# Nanobody substitutions at a tryptophan site on a thioredoxin domain

A loop tryptophan is the most distinctive residue of this site on a thioredoxin domain-containing protein from an Acidobacteriota bacterium. The binder is a nanobody, and each step tests substitutions on the best version so far, called the working design. Nothing is measured in a laboratory: the structures are computed, and each effect is called from the predicted interface.

Target sequence: MRTFALFAAFCLSAGSSAAAKLVEIREPARIVDAFAPAASLRVVNVWATWCVPCVEEMSDLRAIGDIFGTQVSIVGVSLDDMIPADRAATRQKVAAFLDQKRISYSNLYYSGKSDALADALRFNGEIPITIIYDRRGRELWRRQGKIDRQKTIAEIKKLLRRNP

Starting nanobody: QVQLVESGGGLVQAGGSLRLSCAASGRNVEIFVMGWFRQAPGKEREFVAVVYVHLDDTDYAHSVKGRFTISRDNAKNTVYLQMNSLKPEDTAVYYCAVLAKPPGGKPQIYWGQGTQVTVSS

Predicted starting complex, target first:
């Protein structure tokens, strides 16, 4: 008999993630600066909070990042600057959204011209789009539209074998 | 092609109300975000209010929060701005802005021609 002392575990907030600082870029050429230099594969995902299939696939991208660790560097490129609203408030909203979704891979807030991004990545401006490059910037694979988790994992495993 | 038709501007006395409307037209257009900006003479265009269609969420400029309400009608692709407790400093041309994608096109922002709102003291 007698009281169990409740030990209040002080949970350190480990939720301060890579998304706590959302770097703004105006030039598509700056995307390359966000990749981890040691990664064998570089993944670009173009997305926005207003894009339902983009949001739906985020857990799949997070899982892919977790599975492949340092071998694969994922960089999200947010098009939320297109929203007709206050830019600073929108950027903060995107950063909070990434934290809420527990996204740990790097993200960029793209404030340049949408045609310039479409030209640089050679797509038609429709999102989501996911593109995989080798470490030298050569395109290896792309998916227009929502990814499939298992098929994408299988493709990344194949690409890693070919690009050690 | 997306076309925007604004209406509801006019002259009103301070403390009065106006309701702006902006209808987005175009066959099979997907609307992502709808909003309002305003520009007073000699000033830069400023954000007023926005609705995020798929998130069912809204944001307002500090200067209008509590007085203005943005809403939309999905069936008509129309956004509204209800403006209450109007002040002379609300005098401006009000612009509708819509982030949308026409069929076979890409998401982009479209602007209305503007509607004048004048608040007299």
């Amino acid at each position: 008999m007698r009281t169990f002392a409740l030990f209040a575990a002080f949970c350190l907030s480990a939720g301060s993630s890579a998304a706590a600082k959302l770097v703004e870029i105006r030039e598509p050429a700056r995307i390359v600066d966000a990749f981890a230099p040691a990664a064998s594969l570089r993944v670009v995902n173009v997305w926005a909070t207003w894009c339902v299939p983009c949001v739906e696939e985020m857990s799949d991208l997070r899982a892919i990042g977790d599975i492949f660790g340092t071998q694969v560097s994922i960089v999200g490129v947010s098009l939320d600057d297109m929203i007709p609203a206050d830019r600073a408030a929108t950027r903060q909203k995107v950063a909070a959204f990434l934290d809420q979704k527990r996204i740990s891979y790097s993200n960029l807030y793209y404030s340049g011209k949408s045609d310039a991004l479409a030209d640089a990545l050679r797509f038609n401006g429709e999102i989501p789009i996911t593109i995989i490059y080798d470490r030298r910037g050569r395109e290896l694979w792309r998916r227009q539209g929502k990814i499939d988790r298992q098929k994408t994992i299988a493709e990344i495993k194949k690409l890693l074998r070919r690009n050690p | 092609q997306v076309q925007l038709v604004e209406s509801g501007g006019g002259l009103v006395q301070a403390g009065g109300s106006l309701r702006l409307s902006c209808a987005a037209s175009g066959r099979n257009v997907e609307i992502f975000v709808m909003g309002w900006f305003r520009q007073a003479p000699g000033k830069e265009r400023e954000f007023v209010a926005v609705v995020y269609v798929h998130l069912d969420d809204t944001d307002y400029a500090h200067s209008v929060k509590g007085r203005f309400t943005i809403s939309r009608d999905n069936a008509k692709n129309t956004v509204y701005l209800q403006m209450n407790s109007l002040k002379p400093e609300d005098t401006a041309v009000y612009y509708c802005a819509v982030l949308a994608k026409p069929p076979g096109g890409k998401p982009q922002i479209y602007w209305g021609q503007g509607t004048q709102v004048t608040v007299s003291s």

Numbering is sequential along each chain, with no antibody scheme applied. Residues belong to the binder unless assigned to the target.

## Step 1: P107L

P107 in CDR3 rests against target W50. With P107L, the binder is predicted to bind less tightly. Leucine also reaches target M82, so the contacts do not explain the loss; proline's rigidity may help the loop. P107 stays.

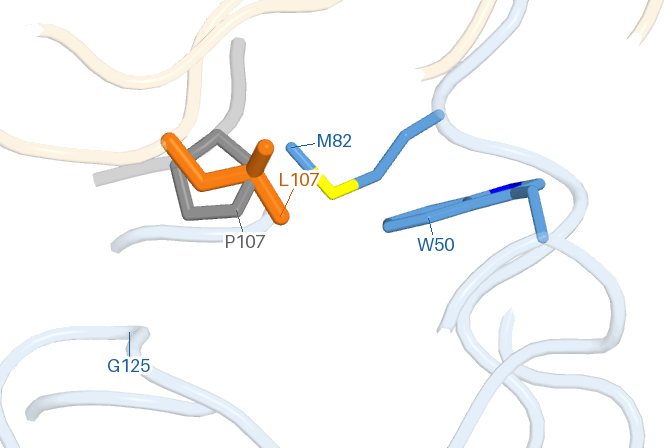
P107L beside target W50, M82 and G125, with the old side chain gray, the new one orange and target residues blue. Dashes in these pictures mark polar contacts in a single prediction; the description keeps to bonds found in a majority of the models.

## Step 2: K101R

K101 in CDR3 forms a salt bridge with target E126. Introduced into the working design, K101R produces a gain in predicted binding and is kept. Arginine only grazes target E126, while L55 gains target T49 and Y52 loses target I83. The benefit may be indirect.

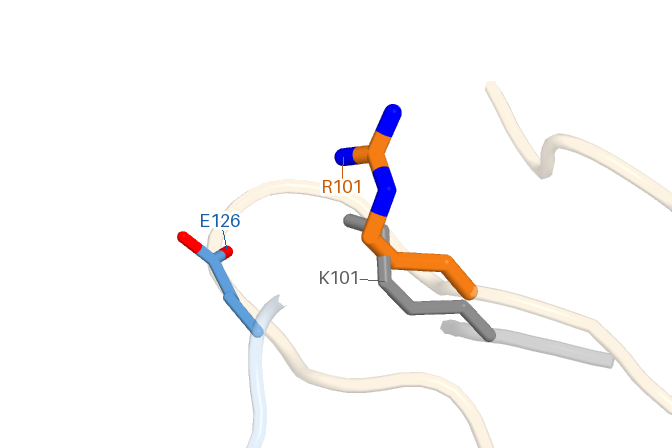
K101R beside target E126.

## Step 3: K106M + P107R

In CDR3, K106 pairs with target D115 and lies against target G125, while P107 touches target W50 and M82. Predicted binding moves sharply downward, and both are discarded. The model cannot place the binder reliably. Methionine cannot form the salt bridge, a plausible cause, though arginine may contribute.

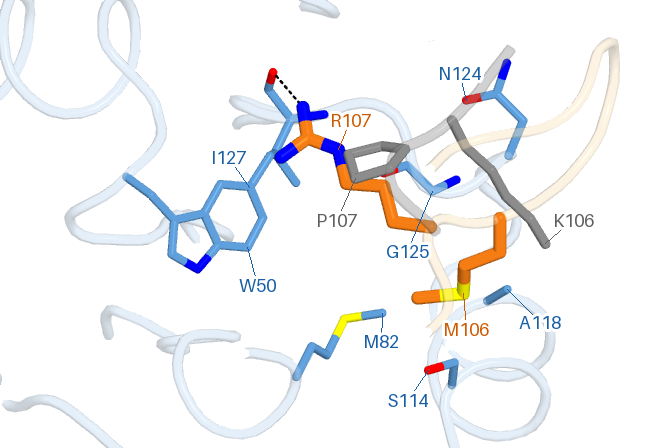
K106M + P107R near target W50, M82, G125 and I127.

## Step 4: P107H + I109L

P107 touches target W50 and M82, and I109, also in CDR3, touches target I83 and P84. With this pair, the binder is expected to bind more tightly, and both are kept. H107 contacts target W50, E126 and I127 and hydrogen-bonds to the backbone of target G125 and I127, while L109 retains target P84. Histidine, both aromatic and polar, seems suited to a spot between an indole ring and exposed backbone, but its share is not isolated.

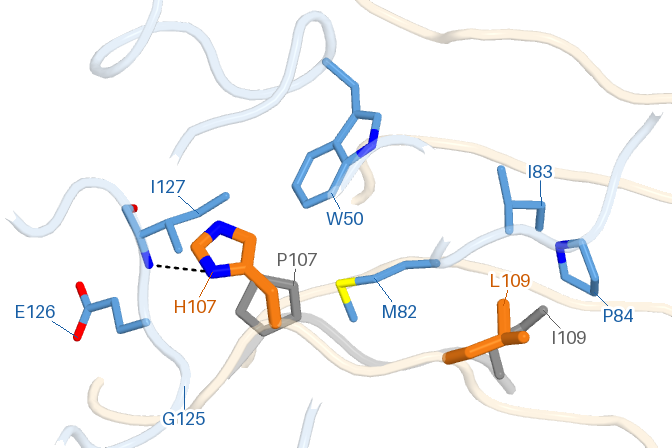
P107H + I109L among target W50, P84, G125, E126 and I127.

## Step 5: V50T + L99A

V50 in CDR2 lightly touches target I83 and A85, and L99 in CDR3 sits against target W50 and M82. The pair produces a large loss in predicted binding and is dropped. No dependable complex emerges. Both substitutions reduce hydrophobic surface facing a nonpolar patch, so either could be responsible.

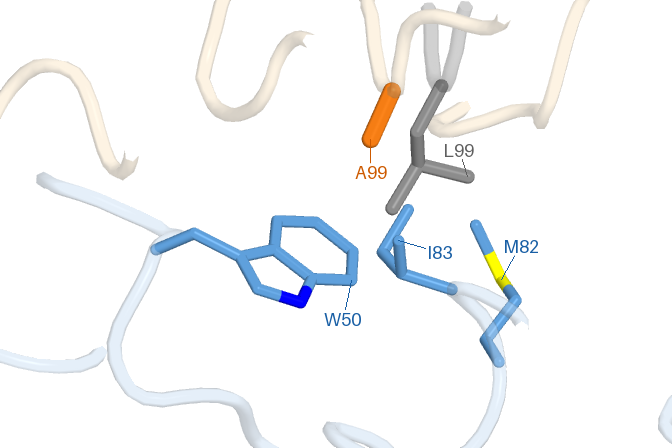
L99A near target W50, M82 and I83.

## Step 6: F32N + G105R

F32 in CDR1 lies against target W50, and G105 in CDR3 skims target E126. Predicted binding stays about level, and neither is adopted. N32 keeps the contact with target W50 and hydrogen-bonds to its backbone, while R105 remains marginal. Position 32 apparently does not need an aromatic ring.

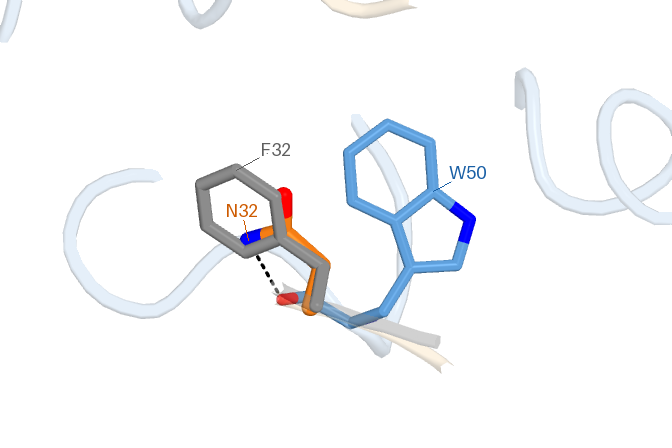
F32N beside target W50.

## Step 7: D57K + G105R

D57 in CDR2 forms a salt bridge with target K93, and G105 skims target E126. With these substitutions, the modelled binder holds the target far less tightly, and both are dropped. Neither new residue makes a lasting contact. Because G105R was tolerated alongside F32N, the likelier cause is K57 placing a positive charge opposite target K93.

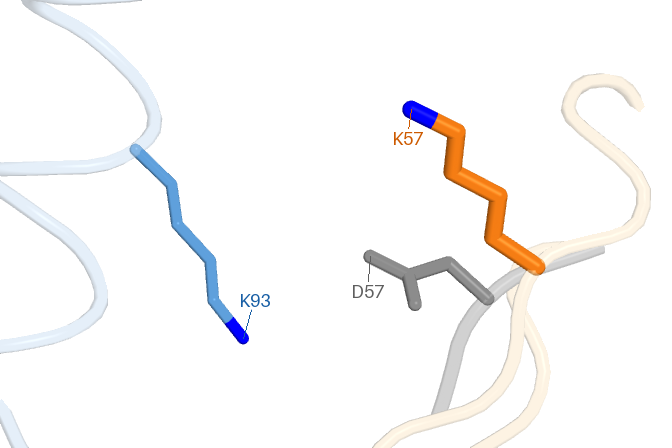
D57K near target K93.

## Step 8: H107P + Q108K

H107 spans target W50 and G125 to I127, while Q108 in CDR3 brushes target M82. The pair produces a loss in predicted binding and is not kept. Proline returns to target W50 and M82 without the hydrogen bonds, and K108 finds no stable partner. This supports a role for histidine, although Q108K may share the cost.

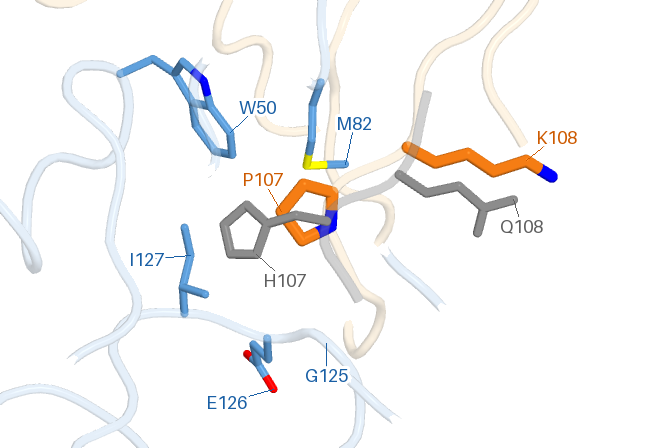
H107P + Q108K near target W50, M82, G125, E126 and I127.

## Step 9: H54A

H54 in CDR2 rests against target V52. Predicted binding moves steeply downward, so H54 stays. Alanine scarcely reaches target V52, suggesting that this position needs enough bulk to cover the valine.

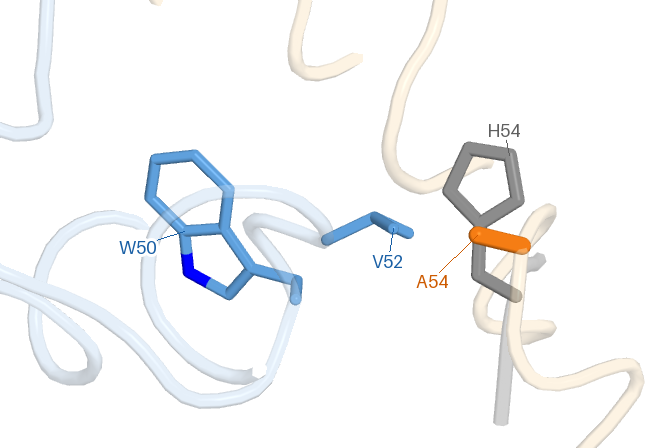
H54A near target W50 and V52.

## Step 10: V50S + G105Y

V50 lightly touches target I83 and A85, and G105 skims target E126. With this pair, predicted binding is much weaker, and both are discarded. Neither new residue engages the target consistently, F37 loses target I83, and H107 loses target I127. Both polar replacements of V50 accompany large losses, hinting at a hydrophobic requirement, but neither is tested alone.

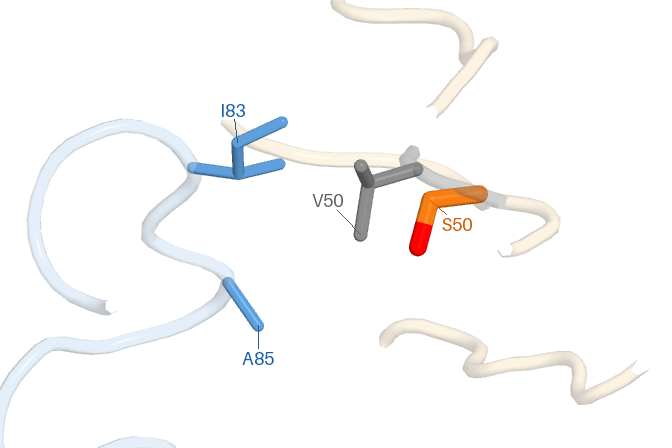
V50S near target I83 and A85.

## Step 11: K106R

K106 pairs with target D115 and lies against target G125. K106R produces a large loss in predicted binding and is rejected. Arginine keeps both contacts, but H107 loses its hydrogen bond to target I127. Charge alone seems insufficient, and the broader guanidinium group may fit poorly.

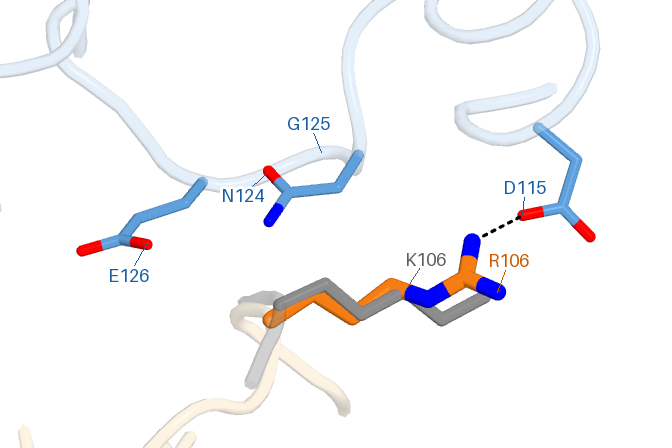
K106R among target D115, N124, G125 and E126.

## Step 12: V33L + Q108I

V33 in CDR1 touches target W50 and I83, and Q108 brushes target M82. Predicted binding falls sharply, and neither is retained. The binder's placement becomes uncertain. Leucine may crowd a space that fits valine, but Q108I cannot be excluded.

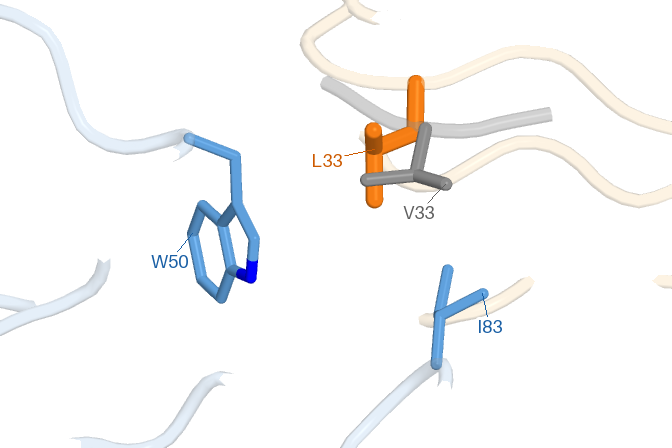
V33L near target W50 and I83.

## Step 13: F32P

F32 lies against target W50. With F32P, the binder is predicted to bind more tightly, and proline is kept. P32 still touches target W50, while R101 and H107 lose contact with target E126 and H107 loses its hydrogen bond to target I127. The contacts do not explain the gain; a smaller side chain may suit CDR1.

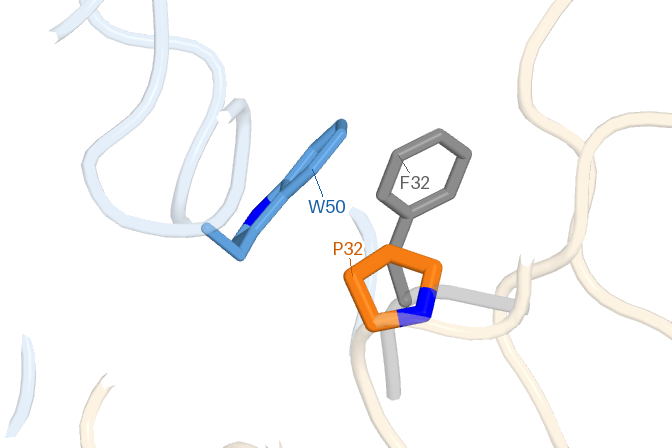
F32P beside target W50.

## Step 14: K106R + L109I

K106 engages target D115 and G125, and L109 touches target I83 and P84. The pair produces a large loss in predicted binding and is dropped. R106 keeps the salt bridge and adds target N124, while I109 retains only target P84. The earlier result for K106R alone makes arginine the likely cause.

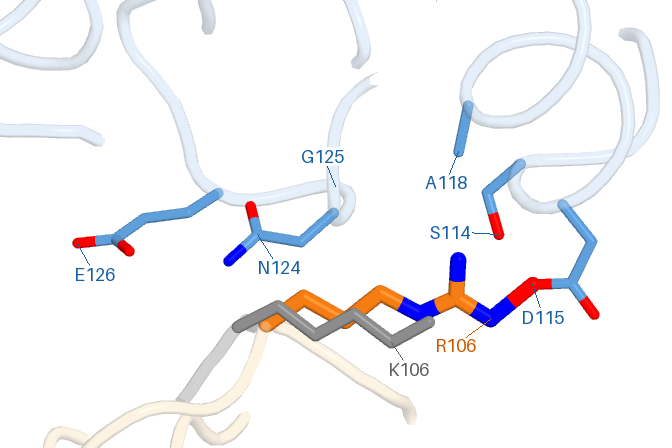
K106R among target D115, N124, G125 and E126.

## Step 15: P32D + D59Q

P32 touches target W50, and D59 in CDR2 now only grazes target A89 and K93. Predicted binding moves upward, and both are kept. D32 stays against target W50, while Q59 hydrogen-bonds to target T90 and the backbone of target D86. Glutamine's longer, neutral side chain can donate hydrogen bonds where aspartate cannot, which may explain the gain, though P32D could contribute.

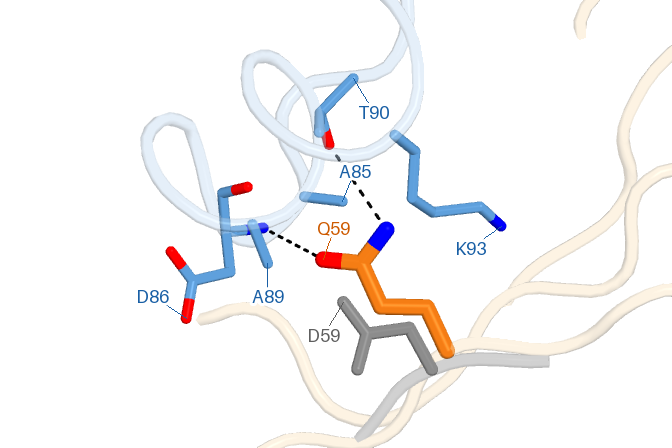
D59Q near target D86, A89, T90 and K93.

## Step 16: H54L + H107T

H54 covers target V52, and H107 spans target W50 and G125 to I127. With this pair, the binder is expected to bind less tightly, and neither is kept. L54 touches target V52 and V55, but T107 retains only target W50, and R101 loses its salt bridge to target E126. Losing hold of that target loop probably outweighs the added nonpolar contact.

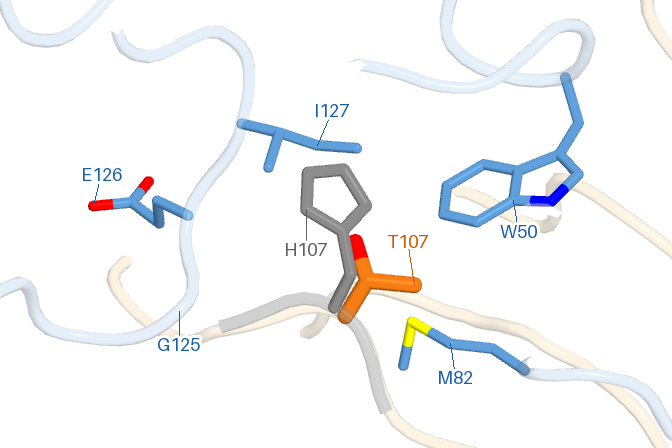
H107T near target W50, M82, G125, E126 and I127.

## Step 17: V33P + L109W

V33 touches target W50 and I83, and L109 touches target P84. The pair produces a large loss in predicted binding and is discarded. P33 keeps valine's partners, and W109 adds target I83 and a hydrogen bond to the backbone of target M82. However, F37 loses target I83, L99 loses target M82, and H107 loses its bond to target G125. Tryptophan may displace its neighbours, or proline may distort CDR1.

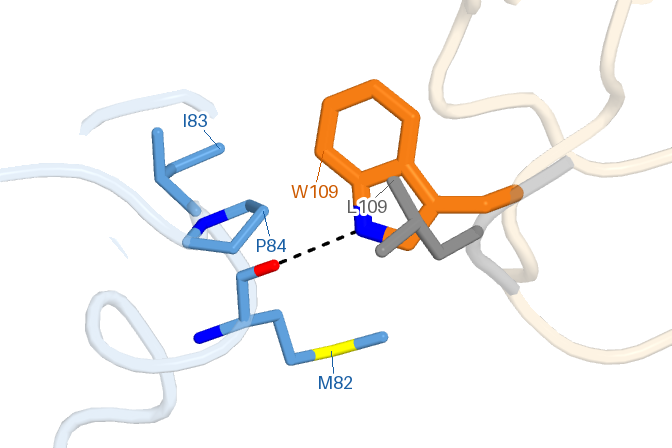
L109W near target M82, I83 and P84.

## The resulting design

The best design comes from step 15 and carries F32D + D59Q + K101R + P107H + I109L. Its interface is modelled with confidence, and its predicted binding is far better than that of the starting nanobody.

Final nanobody: QVQLVESGGGLVQAGGSLRLSCAASGRNVEIDVMGWFRQAPGKEREFVAVVYVHLDDTQYAHSVKGRFTISRDNAKNTVYLQMNSLKPEDTAVYYCAVLARPPGGKHQLYWGQGTQVTVSS

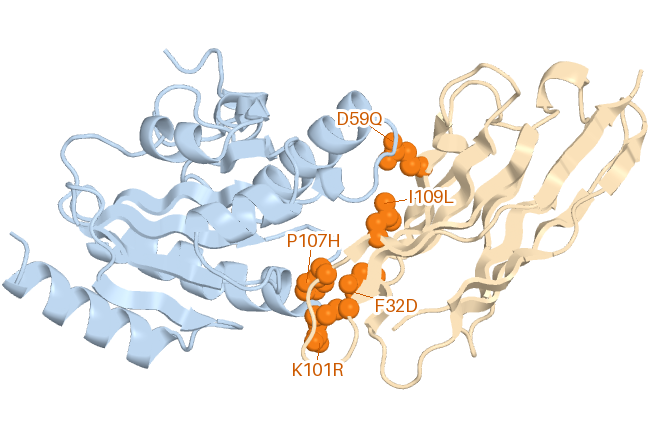
The final complex, with the target pale blue, the binder pale orange and side chains that differ from the start as orange spheres.

## What this target wants

The predictions favor close nonpolar coverage of target W50 and M82 to A85, supplied by V33, F37, F47, V50, Y52, L99 and L109. Position 54 appears to need bulk against target V52, whereas position 32 accepts proline or polar residues beside target W50.

Around that core, they favor D57 opposite target K93, lysine specifically at 106 opposite target D115, and R101 near target E126. H107 and Q59 provide hydrogen bonds to the target backbone, although each was introduced with a second substitution.

The predictions argue most directly against alanine at 54, leucine at 107 and arginine at 106. Paired substitutions also caution against a positive charge at 57, polar residues at 50, shortening L99, replacing V33 or H107, and tryptophan at 109. Added contacts alone do not reliably improve predicted binding.